The target is a Roadblock/LAMTOR2 domain-containing protein from a Candidatus Lokiarchaeota archaeon. The site combines a largely nonpolar helix face, an exposed strand edge beside it and several nearby acidic side chains.

Target sequence: MDSIQIEKLSKELIKLETVLGIIGIVLVNRNGLTITSRVPRTINEKKMGALAATMFEAMETAIEELNEDIINITVEYDEYQLVVMGATNQVILVTLIEYNIDLGITLIEVEETLNIIQDLIRDDKNVD

Starting binder, a 67-residue minibinder: MKKKKKIRRYEVDVESDLFIKYLKPGARKLIKISDFDSIEEYVQIVIDFLSKGKVYVNAADDDDDDQ

Computed backbone of the complex, before any changes:
Amino acid sequence: MDSIQIEKLSKELIKLETVLGIIGIVLVNRNGLTITSRVPRTINEKKMGALAATMFEAMETAIEELNEDIINITVEYDEYQLVVMGATNQVILVTLIEYNIDLGITLIEVEETLNIIQDLIRDDKNVD
Amino acid sequence: MKKKKKIRRYEVDVESDLFIKYLKPGARKLIKISDFDSIEEYVQIVIDFLSKGKVYVNAADDDDDDQ
């Protein structure tokens, strides 16, 4: 993944960060390495990304044994939730969301960002 | 007759032996990029992180109706 692509991904995370309820966003590869992120300085982005990647791989493996495709993983805490989605076979989107009155709209914005990320990465990493 | 994809929501028992089995391969891959002393320590930190919440996986059938 080149620096121009990473810059485009970073701009999309900056846009998503403006959405109500978004606390932090990490884009991480399956080896647990952060591609780019928008998190408060109180959050260790590398630790959060690595933990999410470990969890996602475990659950994806389990779900694949059921002949199903994972859509997302959610971890629901008292005041916030972590939403983890696969963008590609190699890239995972991790979003920390504070509960709010418009949580459904927040989640729609996350899904729209996921689609944009998928297109940006697919255009650069074709299956050839 | 058309088939529709069925979406399922699984609640994950993160302390189960089965889930721990699925965590270990990823933990072995990722341990060197983290500040943890062992695979077992890392796995326990993942479990502790997740067990404070309710964990759900949403999934869809790998449906074969168009394949």
């Amino acid at each position: 993944m080149d620096s121009i692509q990473i810059e485009k991904l970073s701009k999309e995370l900056i846009k998503l960060e403006t959405v109500l309820g978004i606390i932090g966003i990490v884009l991480v590869n399956r080896n647990g390495l952060t591609i780019t992120s928008r998190v408060p300085r109180t959050i260790n982005e590398k630790k959060m990304g690595a933990l999410a990647a470990t969890m996602f791989e475990a659950m994806e493996t389990a779900i694949e044994e059921l002949n199903e495709d994972i859509i997302n993983i959610t971890v629901e805490y008292d005041e916030y939730q972590l939403v983890v989605m696969g963008a590609t076979n190699q890239v995972i989107l991790v979003t920390l969301i504070e509960y709010n009155i418009d949580l459904g709209i927040t989640l729609i914005e996350v899904e729209e960002t996921l689609n944009i990320i998928q297109d940006l990465i697919r255009d650069d990493k074709n299956v050839d | 007759m058309k088939k529709k994809k069925k979406i399922r929501r699984y609640e994950v028992d993160v302390e189960s032996d089965l889930f721990i089995k699925y965590l270990k391969p990823g933990a072995r891959k990722l341990i060197k990029i983290s500040d943890f002393d062992s695979i077992e320590e890392y796995v326990q930190i993942v479990i502790d992180f997740l067990s404070k919440g309710k964990v759900y996986v949403n999934a869809a059938d790998d449906d074969d109706d168009d394949q």

Every structure and binding effect below was computed, not measured. The binder laid two helices against the target and paired its second strand with the target's strand from D69 to E76. Each round altered the parent, meaning the best binder up to that point.

Round 1, K29->R, ranked level with the parent and was not kept. Both side chains, on the binder's first helix, formed a salt bridge with target E57, so either positive group seemed adequate in this setting.

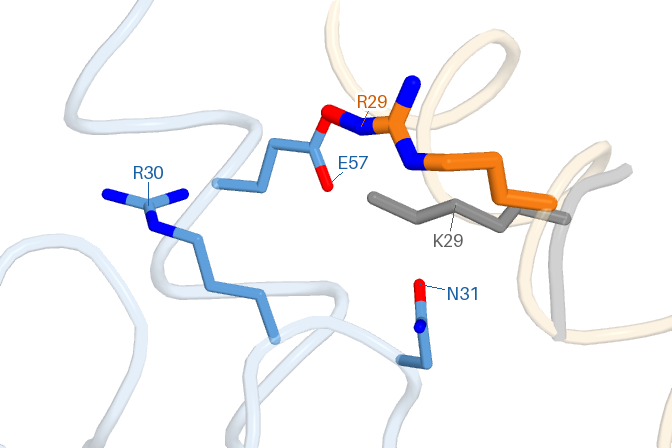
K29->R with target R30, N31 and E57; in close-ups the old side chain is gray, the new one orange and the target's residues blue. Here and below, any dashes link polar atoms that lie close in one sampled model; the text follows the consensus of the predictions, so the two can differ.

In round 2, L23->Q scored far below the parent. The first-helix leucine had rested against target T54 and A58, whereas glutamine found no stable partner, and binder F19 and Y22 lost contacts too. A polar amide was probably a poor substitute in this nonpolar patch.

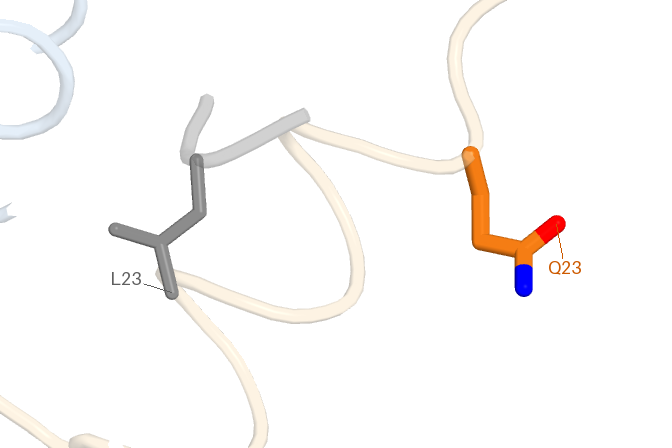
L23->Q, with the old binder laid onto the new pose and no target residue close enough to draw.

R8->P, in round 3, made the binder much less likely to bind, by the model. Arginine on the first strand had formed a salt bridge with target E68, and the variant could not be placed reliably. Proline removes both the charge and a backbone NH, so it may also have disrupted the strand.

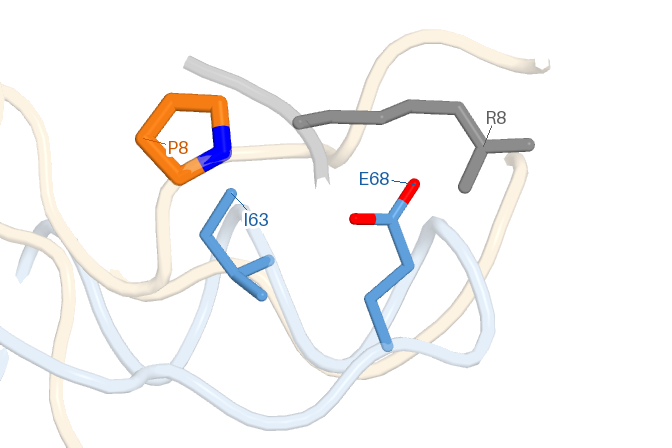
R8->P laid onto the earlier design's pose, with target I63 and E68.

Round 4 brought I45->P, which was expected to hurt binding. Isoleucine on the second helix had touched target L51. Proline did not, and binder Y42 lost its hold on L51 as well, consistent with proline distorting the helix.

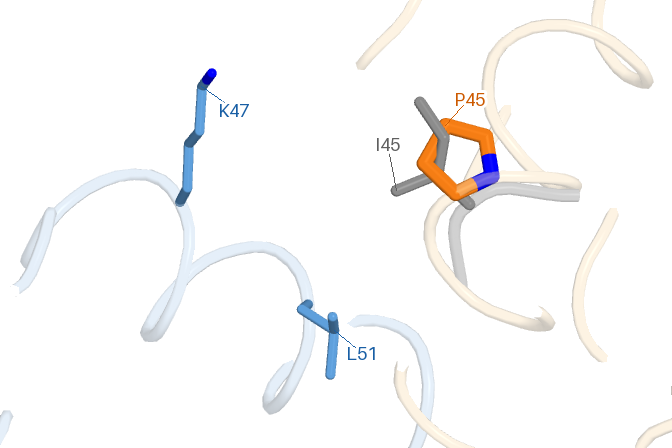
I45->P with target K47 and L51.

R8->L ranked lower than the parent in round 5. Leucine still lay against target E68 but could not pair with its charge, and although binder K21 picked up a salt bridge there, I7 and Y22 lost contacts. Since leucine suits strands well, the two replacements at position 8 together suggested that arginine's charge was useful.

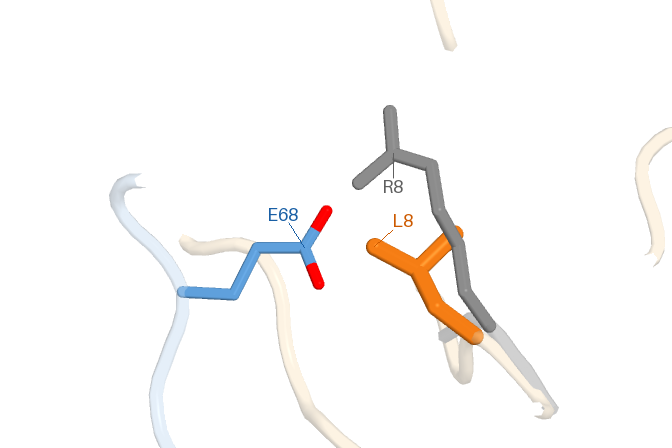
R8->L with target E68.

Round 6, Y22->W, made no real difference to the ranking. Tyrosine on the first helix had covered target A58, T61, A62 and E65, hydrogen bonding to E65. Tryptophan covered target A58, M59 and A62 instead, so the hydrogen bond looked replaceable.

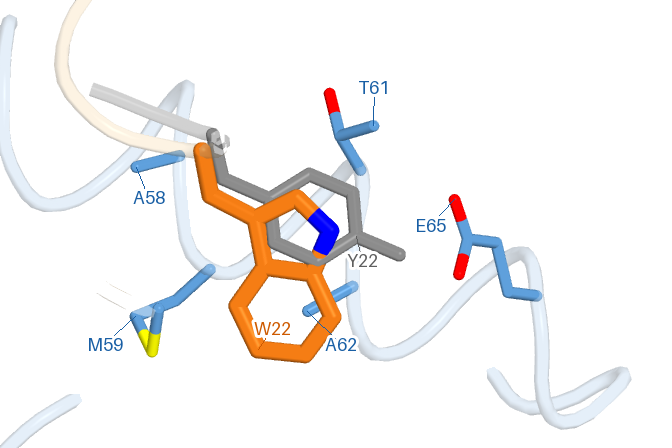
Y22->W with target A58, M59, T61, A62 and E65.

Round 7 combined I33->R/Y56->M/A60->G and scored about even with the parent, which stayed in place. Position 33, on the first helix, lost its contacts with target N31 and L33. On the second strand, positions 56 and 60 gave up side-chain contacts with target E76 and I71 but kept their backbone hydrogen bonds to T74 and D69. That preserved pairing may explain the tolerance.

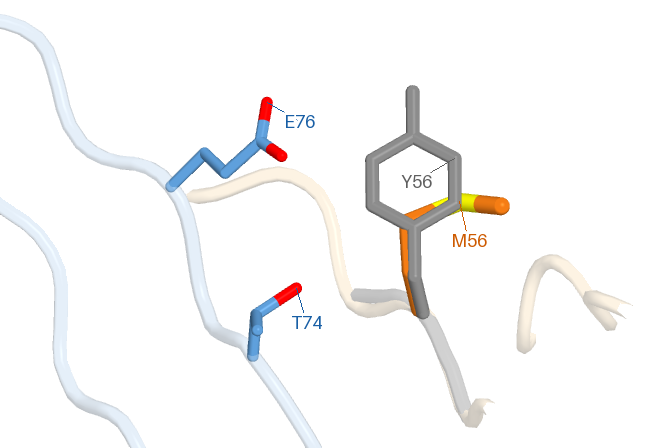
Y56->M with target T74 and E76.

With L30->W/L50->E/K54->R in round 8, the design ranked far lower and had no dependable docked structure. In the parent, L30 sat against target N31, G32 and T54, L50 touched target M55 and V75, and K54 paired through its backbone with target E76. Crowding by tryptophan or burial of glutamate could each be responsible, but no replacement was tested alone.

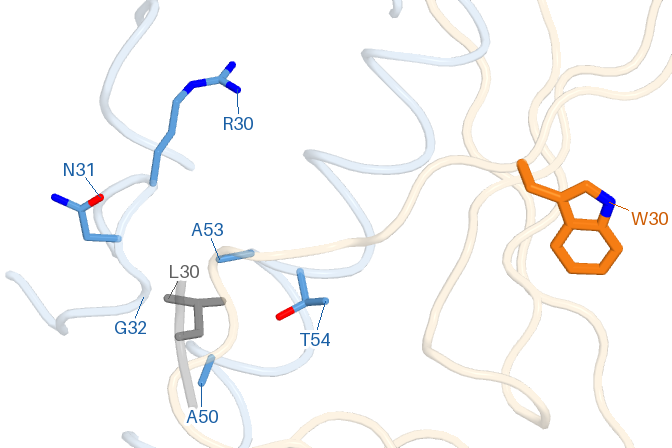
L30->W laid onto the earlier design's pose, with target R30, N31, G32, A50, A53 and T54.

Round 9 took A60->G by itself, and it was expected neither to help nor to hurt. Glycine kept the backbone bond to target D69 and lost the contact with I71, while binder V57 gained one with target I73. Alanine's methyl group apparently contributed little.

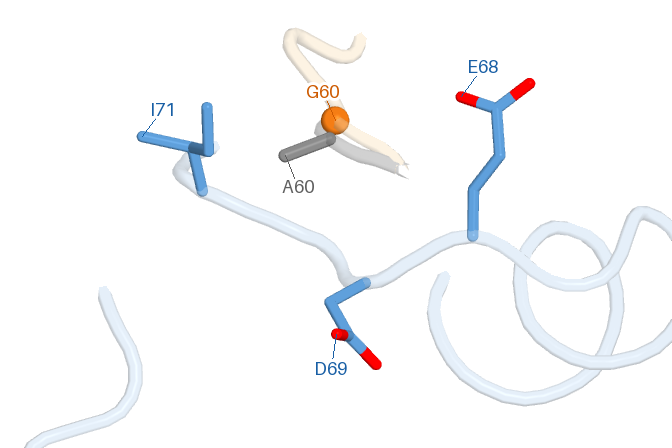
A60->G with target E68, D69 and I71.

L30->I scored above the parent in round 10 and was carried forward. Isoleucine kept target G32 and T54 but traded N31 for A50, and its branched shape may have fitted better against the target helix. Binder V57 also reached target I73, though that had happened in round 9 without benefit.

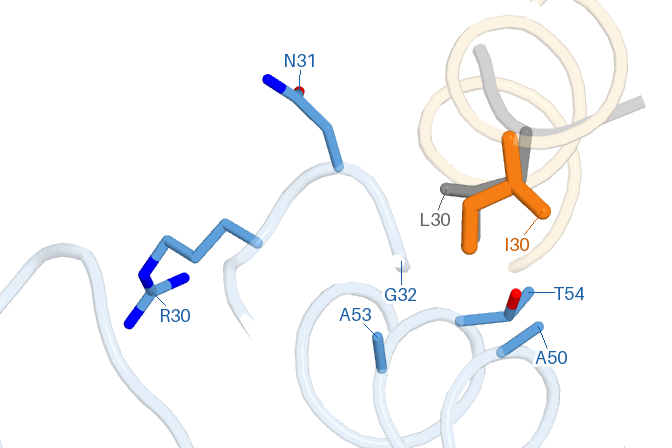
L30->I with target R30, N31, G32, A50, A53 and T54.

Round 11, D62->K, left the design about as likely to bind, by the model, and was not retained. This loop aspartate had sat near the like charge of target D69. Lysine formed salt bridges with target E64 and D69 and touched N67 and E68. The better charge match brought no clear gain, perhaps because exposed salt bridges compete with water.

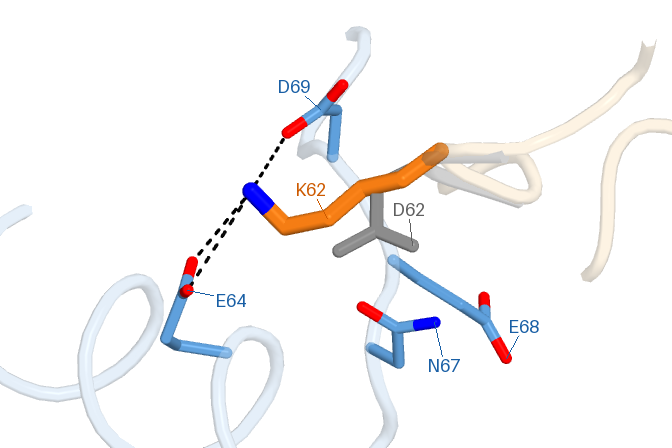
D62->K with target E64, N67, E68 and D69.

In round 12, L23->F/K52->R/G53->A was expected to hurt binding badly. No trustworthy complex emerged. Previously, L23 had met target T54 and A58, second-helix K52 had leaned on target Y77, and loop G53 had only grazed target V75 through Y77. Phenylalanine may have been too large, or the turn may have needed glycine's flexibility; the round could not separate these causes.

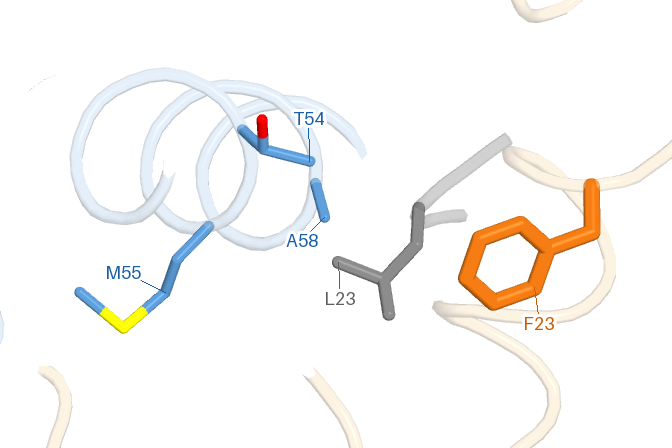
L23->F laid onto the earlier design's pose, with target T54, M55 and A58.

Y22->L, in round 13, ranked higher and became the parent. Leucine retained target A58 and T61 while giving up A62 and E65, hydrogen bond included, and binder I30 lost target G32 and T54. The contacts did not explain the gain. A compact, helix-favoring side chain may simply have sat more comfortably here than either aromatic ring.

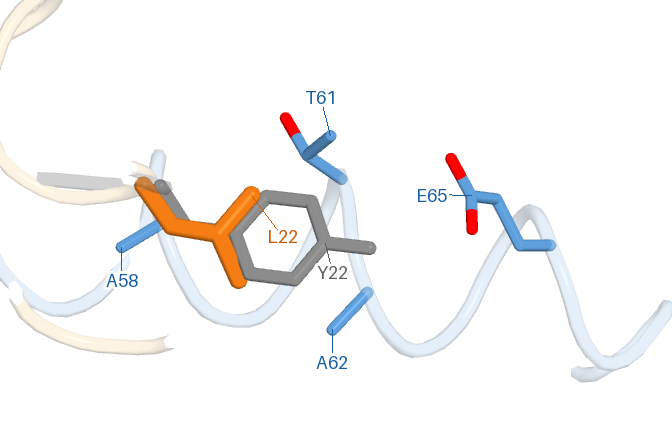
Y22->L with target A58, T61, A62 and E65.

Round 14 introduced G26->P/A60->I/D62->K, a set that was expected to help and was adopted. Glycine on the first helix had scarcely reached the target, whereas proline contacted its T54, E57 and A58. I60 kept its backbone bond and lay against target D69 and I71, and K62 again bridged target E64 and D69. Binder K29 also gained contacts with target R30 and N31. Because D62->K alone had been neutral on an earlier parent, the added nonpolar surface was a plausible contributor, but no single replacement could be credited.

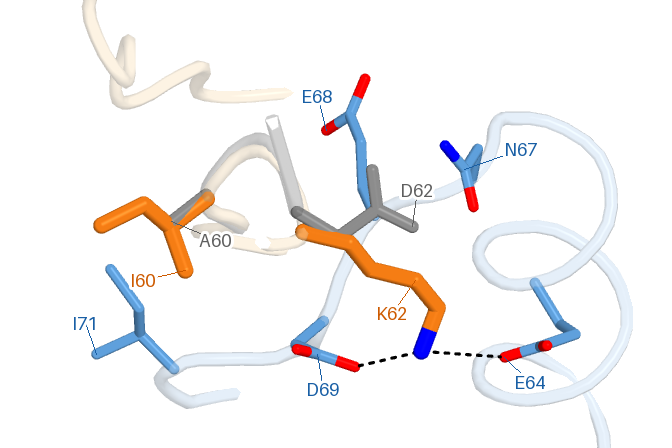
D62->K and A60->I with target E64, N67, E68, D69 and I71.

V12->A/A27->Y/Y56->K scored far below the parent in round 15. On the first strand, A12 still touched target M59. On the first helix, tyrosine reached target T61 where alanine had only brushed T54. K56 kept the strand pairing and gained a salt bridge to target E76, but binder R9 lost its own bridge to that residue, and P26 lost target T54 and E57. The bulky tyrosine may have displaced the helix, though its effect was not isolated.

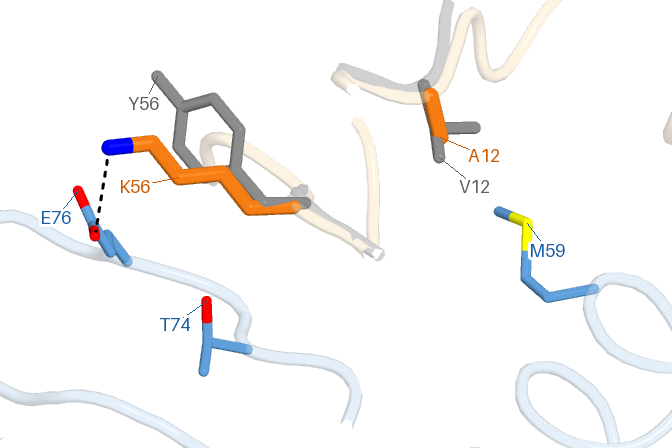
Y56->K and V12->A with target M59, T74 and E76.

Round 16 repeated K29->R, and the design was less likely to bind than its parent, by the model. Lysine now hydrogen bonded to the backbone of target R30, touched N31 and bridged E57; arginine held none of these. The swap had been neutral in round 1, so the intervening replacements had probably created a setting that suited lysine specifically.

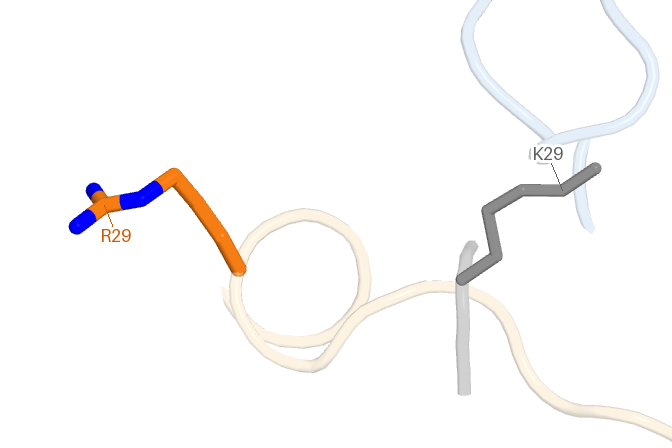
K29->R, with the old binder laid onto the new pose and no target residue near enough to show.

The best design overall came from round 14 and carried Y22->L/G26->P/L30->I/A60->I/D62->K. It ranked far higher than the start, with a confidently predicted interface.

Final binder: MKKKKKIRRYEVDVESDLFIKLLKPPARKIIKISDFDSIEEYVQIVIDFLSKGKVYVNAIDKDDDDQ

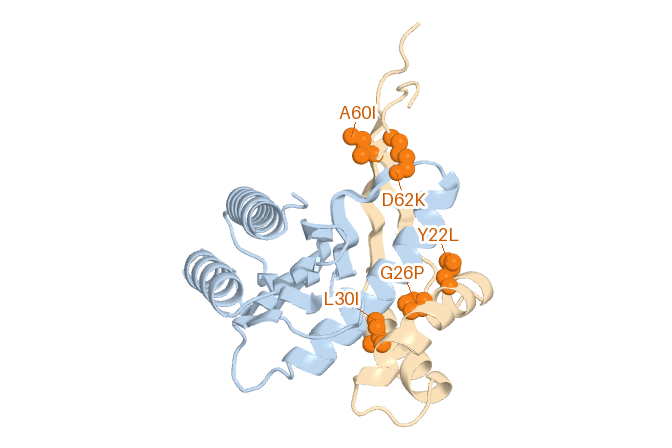
The whole final complex, with the target pale blue, the binder pale orange and side chains that differ from the start as orange spheres.

For this target, the predictions favored compact nonpolar side chains along the helix face from A50 to T61: leucine at binder positions 22 and 23, isoleucine at 30 and, as part of a joint replacement, proline at 26. Binder Y42, I45, V46, F49 and L50 covered target L51, M55 and V75, though most were never varied alone. Backbone pairing from binder 54 to 60 ran along the target's strand edge, where positions 56 and 60 tolerated some side-chain changes.

The favored charges were binder R8 facing target E68 and K29 facing E57, while extra salt bridges did not by themselves guarantee a gain. The predictions argued against glutamine at 23, proline at 8 or 45, and loss of the charge at 8. Large aromatics at 23, 27 or 30 and glutamate at 50 also deserve caution, although each appeared only within a poorly ranked combination.